# Mutational analysis of a minibinder against a Candida glabrata protein

The target was the protein annotated as "Candida glabrata strain CBS138 chromosome K complete sequence".

Target sequence: MVLEVVRNLLDEDINCASRRKSLIIVLGYDARSKLESLKNYKDEPLTVNSILRSRRDVHVLFLNSLQYIFMYLIKLEVQPDSHTHLVIYGLDSLINEMCQEDSLDLNQVRAANLIFQTAYRVSRQNQLQEVLFIAYDQKKWDKLEPLRKYWQEVC

Starting binder sequence: MSFFFNFSEDDEDNDDEMRKLMKEMMKILLKKLEKSGSGSGSLISKLKKAIDENDDSFKDAFEDLFLNEPSTLSIQSLREIFKQYVKKKKQ

Backbone model:
Amino acid sequence: MVLEVVRNLLDEDINCASRRKSLIIVLGYDARSKLESLKNYKDEPLTVNSILRSRRDVHVLFLNSLQYIFMYLIKLEVQPDSHTHLVIYGLDSLINEMCQEDSLDLNQVRAANLIFQTAYRVSRQNQLQEVLFIAYDQKKWDKLEPLRKYWQEVC
Amino acid sequence: MSFFFNFSEDDEDNDDEMRKLMKEMMKILLKKLEKSGSGSGSLISKLKKAIDENDDSFKDAFEDLFLNEPSTLSIQSLREIFKQYVKKKKQ
């Protein structure tokens, strides 16, 4: 799943005229490790890294906590930049670290609502072309998807 | 903060800049809690100690504000505080 999104962002050379600029926020150690293992999968880790460096249109940010992604989103809301696409990978992993039960507890719901609300406000204020959340673990993500849809609609 | 890494290998720099921002936000929050009297004495004490930069209790205090203690601060109020702080740094 994340492979297809990253590949699509990297393969859109014809979009240089459209000025696509993507920010990919990778949340937590698990998501980071998975993305980094993709570098080595093709036996040319420099090739993927070189494409990302040479494109200037795809930026990757690694953050390890919910408060850091929240703070960064607030920064984006107040200081818009030139990115047109926002990709957030692995929010489900950070939410699951708070409580590892089958249903979300109140604190997990509050944290997810905080992140979704802020992300979609950033999208509206910066007129982003797309905000995309990518699951690390689809089972954990399925619990968050109703909250994400709600904030997508009301923002 | 514009910490874009074109596939950066050093994630400590991202966290260090976010930690600085968090600390400044918590100083502002501490002032508001002290003036209003609405924070618990334990939280206020934790925040005061963490300002010495010797303590990672800022993360715990942030969680106490949102997750463990029914706060008079709503999510909207906290967003407003953060926006004001970021605007100040912009100027």
């Amino acid at each position: 799943m994340v492979l297809e999104v990253v590949r699509n962002l990297l393969d859109e050379d014809i979009n240089c005229a459209s000025r696509r600029k993507s920010l990919i926020i990778v949340l937590g150690y698990d998501a980071r490790s998975k993305l980094e293992s993709l570098k080595n999968y093709k036996d040319e880790p420099l090739t993927v890294n070189s494409i990302l460096r040479s494109r200037r249109d795809v930026h990757v940010l690694f953050l390890n906590s919910l408060q850091y992604i929240f703070m960064y989103l607030i920064k984006l809301e107040v200081q818009p930049d030139s990115h047109t696409h926002l990709v957030i990978y692995g929010l489900d992993s950070l939410i699951n670290e708070m409580c590892q039960e089958d249903s979300l507890d109140l604190n997990q719901v509050r944290a997810a609502n905080l992140i979704f609300q802020t992300a979609y406000r950033v999208s509206r204020q910066n007129q982003l072309q797309e905000v995309l959340f990518i699951a690390y673990d689809q089972k954990k993500w399925d619990k968050l998807e109703p909250l994400r849809k709600y904030w997508q609609e009301v923002c | 903060m514009s910490f874009f890494f074109n596939f950066s290998e050093d994630d400590e720099d991202n966290d260090d800049e976010m930690r600085k921002l968090m600390k400044e936000m918590m100083k502002i929050l501490l002032k508001k809690l002290e003036k209003s009297g609405s924070g618990s004495g334990s939280l206020i004490s934790k925040l005061k100690k963490a300002i010495d930069e010797n303590d990672d209790s800022f993360k715990d205090a942030f969680e106490d504000l949102f997750l463990n203690e029914p706060s008079t601060l709503s999510i909207q109020s906290l967003r407003e505080i953060f926006k004001q702080y970021v605007k100040k740094k912009k100027q």

All structures and binding outcomes described here were computational predictions, and none was measured.

## 1. D11N

The mutation D11N on the binder left predicted binding about level with the starting design. In a binder loop, D11 had formed a salt bridge with target R32, whereas the uncharged asparagine lay against target F62. Contacts were both gained and lost elsewhere, so compensation may have masked any cost of removing the charge. The starting design was retained.

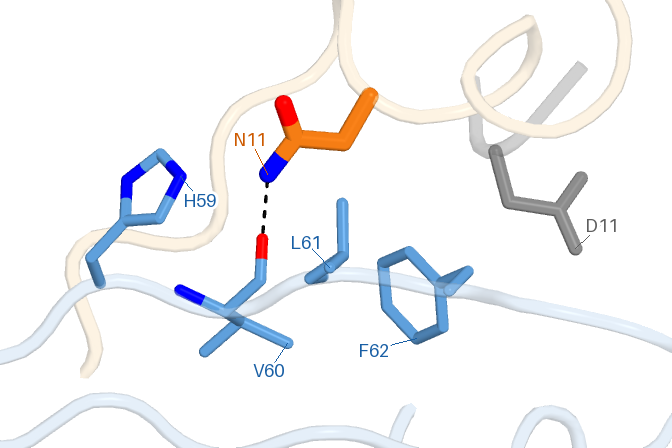
Binder D11N near target H59, V60, L61 and F62, with the old side chain in gray, the new one in orange and target residues in blue. Dashes in these pictures mark polar contacts in a single prediction; the description keeps to bonds found in a majority of the models.

## 2. I75P

When I75P was introduced, the complex was predicted to be much tighter. In binder helix 5, I75 had contacted target L114, and the proline reached both L114 and F70. The pose shifted: binder F66 met the same pair and binder D15 hydrogen-bonded to the backbone of target N64, while some contacts, including binder F62 with target F70, were lost.

The compact, rigid ring may have seated the helix better on this hydrophobic patch. This variant became the best design so far.

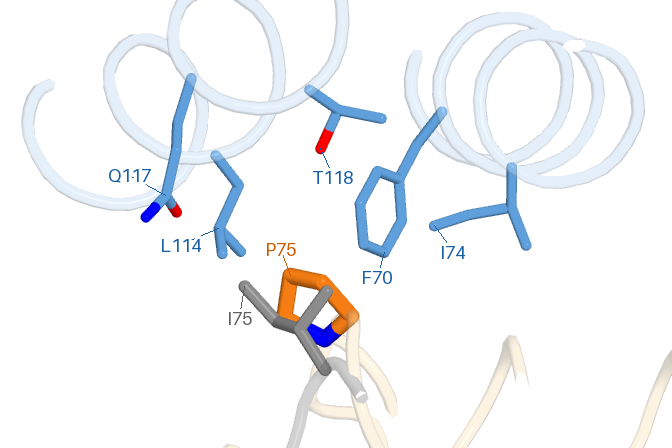
Binder I75P near target F70, I74 and L114, with the old binder superposed on the new pose.

## 3. R19M

With the best design so far as the baseline, R19M kept predicted affinity essentially unchanged. R19, in binder helix 2, had only grazed target Y68. Methionine rested more fully against the ring, as suits a flexible nonpolar side chain, and binder F4 gained contact with target L3. These additions brought no evident benefit, and the mutation was not kept.

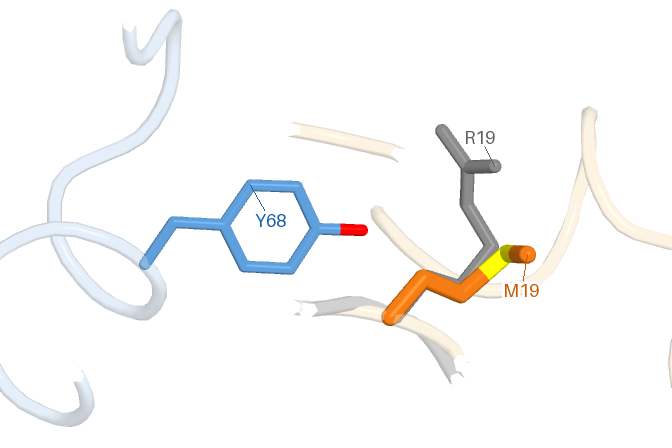
Binder R19M beside target Y68.

## 4. M25W

Carrying M25W, the binder was severely impaired in predicted binding relative to the best design so far. M25, in helix 2, had rested against target M71. Tryptophan reached both M71 and I74, but binder L78 lost its own contact with M71. The bulky indole may have crowded a site that a pliable methionine fitted comfortably. M25 was retained.

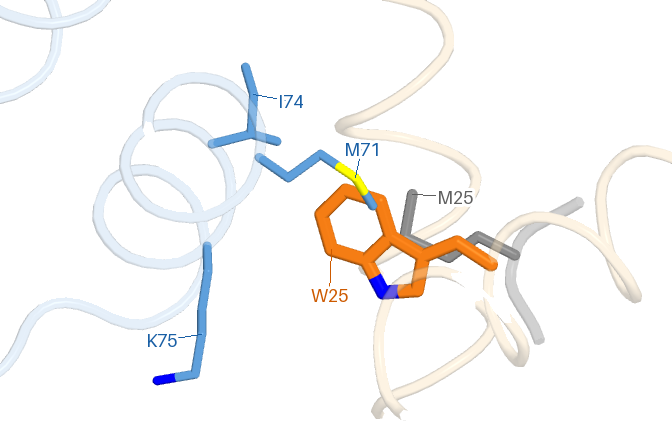
Binder M25W beside target M71, I74 and K75.

## 5. R19Q

Applied to the best design so far, R19Q was predicted to be binding-neutral. Glutamine replaced the marginal contact between binder R19 and target Y68 with a hydrogen bond. Since neither this bond nor the earlier methionine contact helped, this helix 2 position appeared tolerant but of little influence. Arginine stayed.

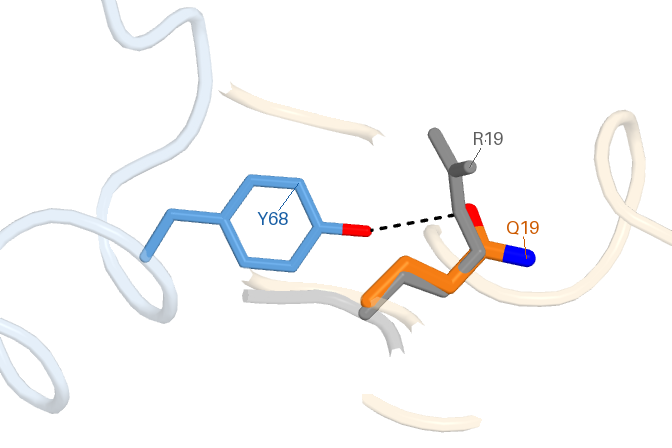
Binder R19Q beside target Y68.

## 6. S8F and F66M

Together, S8F and F66M on the binder raised predicted binding above the best design so far. S8, in helix 1, had lacked a stable partner, whereas phenylalanine lay against target L35, K39 and F62. Its neighbor F7 exchanged target L35 and F62 for V58, and binder F5 lost target V6. In helix 4, M66 preserved the contacts of F66 with target F70 and L114.

The new aromatic ring plausibly buried more nonpolar surface, and methionine may have fitted its patch more easily, but neither mutation was tested alone. Both were carried forward.

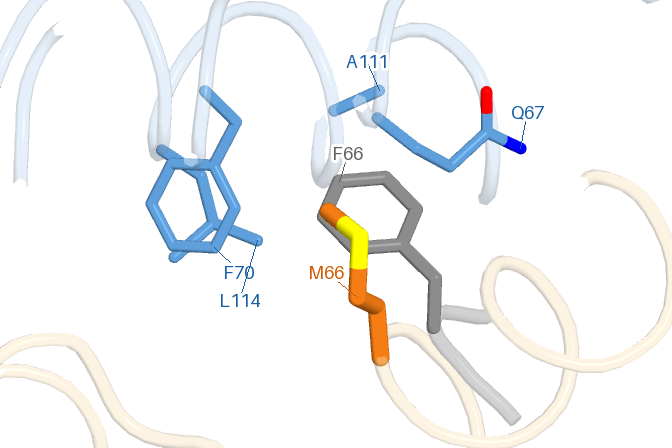
Binder F66M among target Q67, F70, A111 and L114.

## 7. E63G

When E63G was introduced, the modelled complex became tighter. E63, in binder helix 4, had lain against target Q67 and hydrogen-bonded to it. Glycine scarcely reached Q67, and binder M22 also lost contact with that residue.

These losses did not explain the gain, although removing the glutamate may have relieved crowding or the cost of partly burying a charge. This variant became the best design so far.

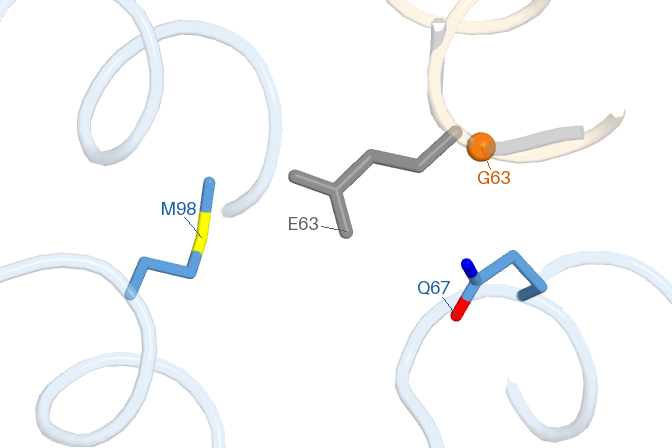
Binder E63G near target Q67 and M98.

## 8. V86I

Against the best design so far, V86I held computed affinity near baseline. In binder helix 5, the extra carbon turned a glancing contact with target Q79 into a fuller one, while binder N6 lost its hydrogen bond to target S54. More hydrocarbon against a polar glutamine probably offered little, and valine was kept.

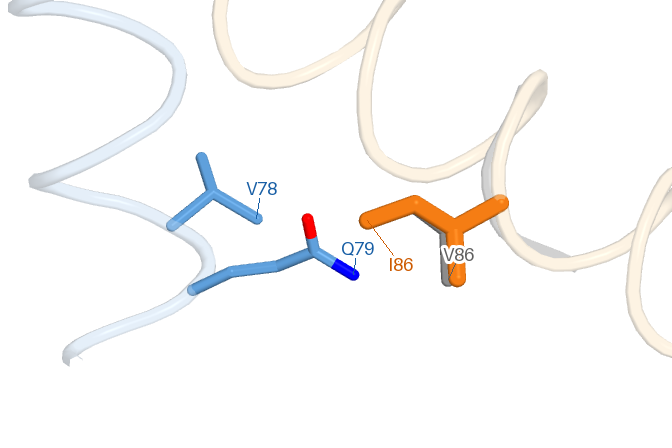
Binder V86I beside target V78 and Q79.

## 9. F82Y

Carrying F82Y, the binder was essentially unchanged in predicted binding. Either ring at this helix 5 position lay against target K75, V78 and Q79, and the tyrosine added a hydrogen bond to Q79. That bond may merely have replaced one with water. The mutation was not adopted.

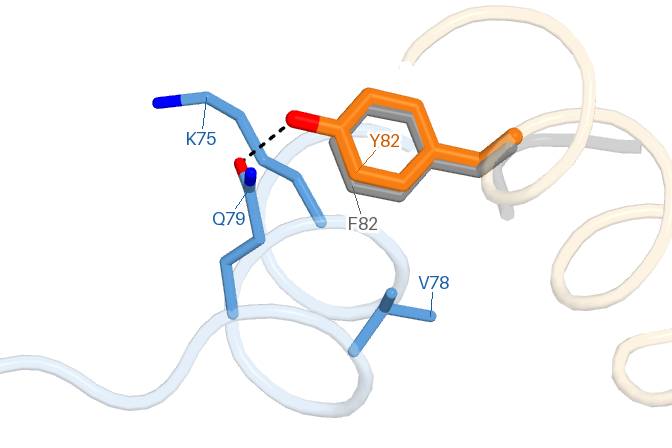
Binder F82Y against target K75, V78 and Q79.

## 10. F62N

Applied to the best design so far, F62N strongly disfavored predicted binding. Binder F62, in helix 4, had contacted target Q67. The variant could not be placed reliably on the target, so its contacts could not be interpreted. Replacing a large aromatic group with a small amide may have weakened the binder's own core as well as the interface. The mutation was discarded.

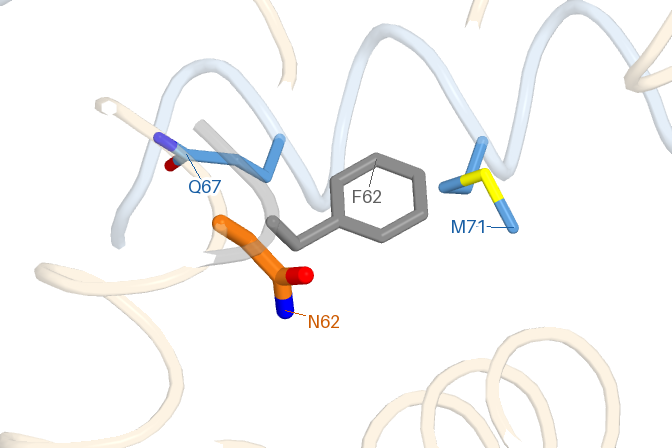
Binder F62N with target Q67 and M71.

## 11. N6Y

With N6Y on the binder, predicted binding was flat relative to the best design so far. N6, in helix 1, had hydrogen-bonded to target S54 and rested against R55, whereas tyrosine contacted target I51 instead. The exchange of polar for hydrophobic contact appeared roughly even, and asparagine remained.

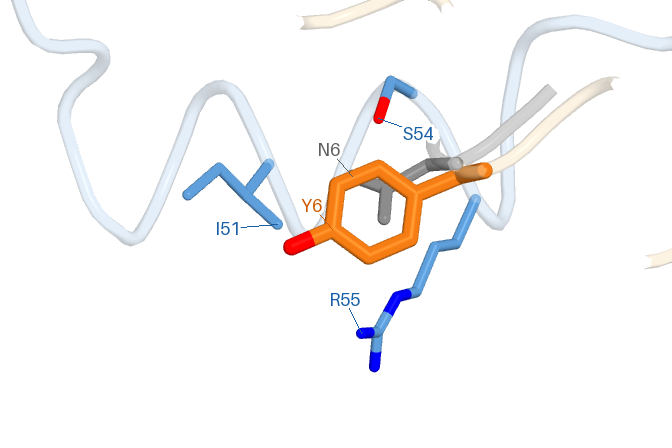
Binder N6Y near target I51, S54 and R55.

## 12. R79K

When R79K was introduced, the complex was predicted to be about as tight as before. Like arginine, lysine in binder helix 5 contacted target I74 and V78, formed a salt bridge with E77 and sat near the similarly charged R121. Conserving a long, positive side chain probably accounted for the result. Among other changes, binder D11 gained a salt bridge with target R32 but approached the negative E36. R79 was retained.

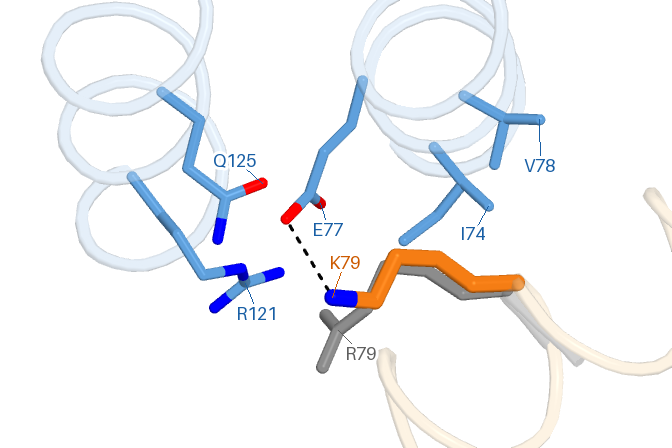
Binder R79K among target I74, E77, V78 and R121.

## 13. E9S and F82Y

With the best design so far as the baseline, E9S and F82Y together left expected affinity about the same. Serine in binder helix 1 gave up the salt bridge from E9 to target R55, while Y82 again added a hydrogen bond to target Q79. Because F82Y alone had been neutral, the salt bridge appeared dispensable. Neither mutation was kept.

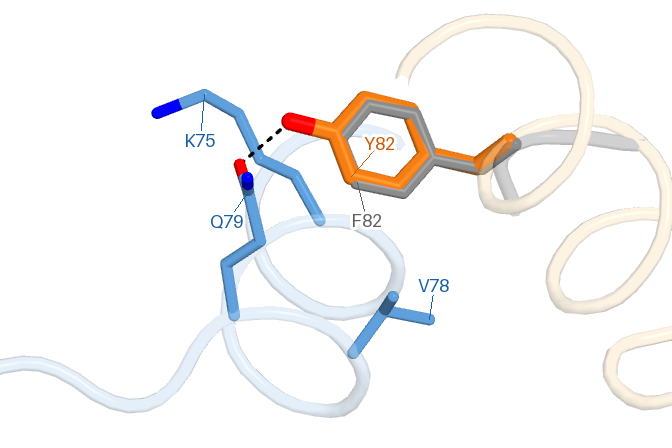
Binder F82Y beside target K75, V78 and Q79.

## 14. F5E and L78P

Carrying F5E and L78P, the binder was greatly impaired in predicted binding. F5, in helix 1, had only brushed target K39, while L78, in helix 5, had lain against target F70 and I74. No dependable arrangement of the new complex emerged. Proline may have disrupted helix 5, or glutamate may have disturbed the aromatic stretch around helix 1, but their effects could not be separated. Both were discarded.

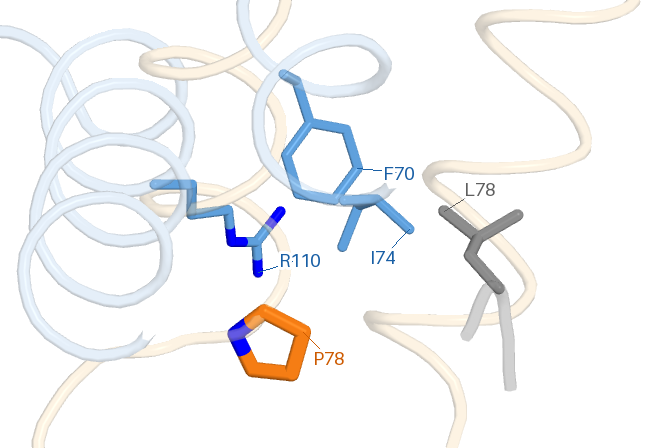
Binder L78P near target F70, I74 and R110, with the variant superposed on the earlier design's pose.

## 15. D10G and L78Q

Applied to the best design so far, D10G and L78Q were predicted to disfavor binding strongly. Position 10 in binder helix 1 had no consistent target partner before or after, and binder Q78 still contacted target F70 and I74, so lost contacts did not explain the decline. A polar amide probably suited that hydrophobic surface poorly, although glycine could also have destabilized helix 1. Neither mutation was carried forward.

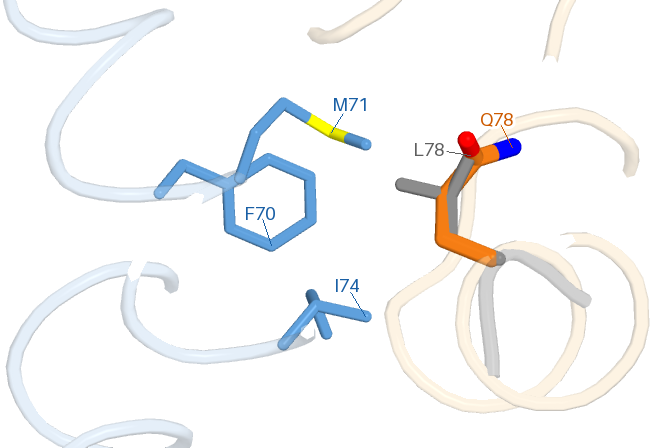
Binder L78Q against target F70, M71 and I74.

## 16. L73I

L73I on the binder left predicted binding level with the best design so far. The loop residue L73 had just reached target F70, and isoleucine made no lasting target contact. Binder F62 and L78 gained target M71, while binder M66 lost target Q67. The position seemed peripheral, and leucine was retained.

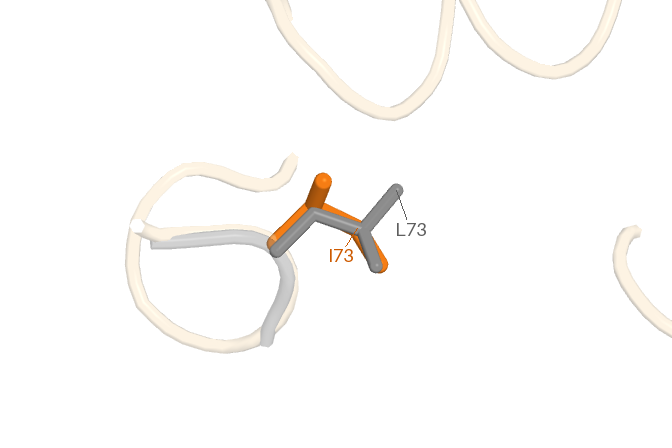
Binder L73I, with no target residue close enough to be drawn.

## The final design and the preferences of the target

The best design overall was variant 7, which combined I75P, S8F, F66M and E63G. It was predicted to bind far better than the starting design, with a confidently modelled interface.

Final binder sequence: MSFFFNFFEDDEDNDDEMRKLMKEMMKILLKKLEKSGSGSGSLISKLKKAIDENDDSFKDAFGDLMLNEPSTLSPQSLREIFKQYVKKKKQ

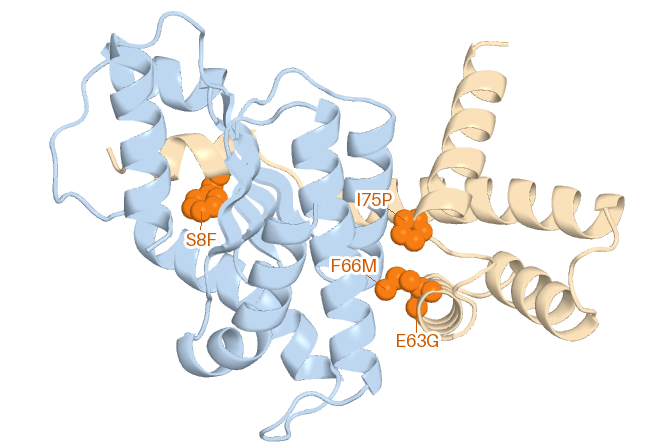
The final complex, with the target in pale blue, the binder in pale orange and side chains that differ from the start as orange spheres.

The predictions favored nonpolar coverage of two target surfaces. On the first, binder M66 and P75 met target F70 and L114, binder L78 met F70 and I74, and binder M18, M22 and M25 gathered around M71. Proline at 75 gave the clearest single gain, and nearby the predictions preferred phenylalanine to asparagine at binder 62 and glycine to glutamate at 63. On the second surface, binder F3, F4, F7 and F8 covered a region including target V6, L35 and F62, although the benefit of F8 was seen only together with M66.

Added hydrogen bonds at binder 19 and 82 and a fuller contact at 86 brought no predicted gain, and either arginine or lysine served at 79. The predictions argued against tryptophan's bulk at 25 and a small polar residue at 62. Less certainly, because those mutations came in pairs, they argued against proline or a polar side chain in place of leucine at 78.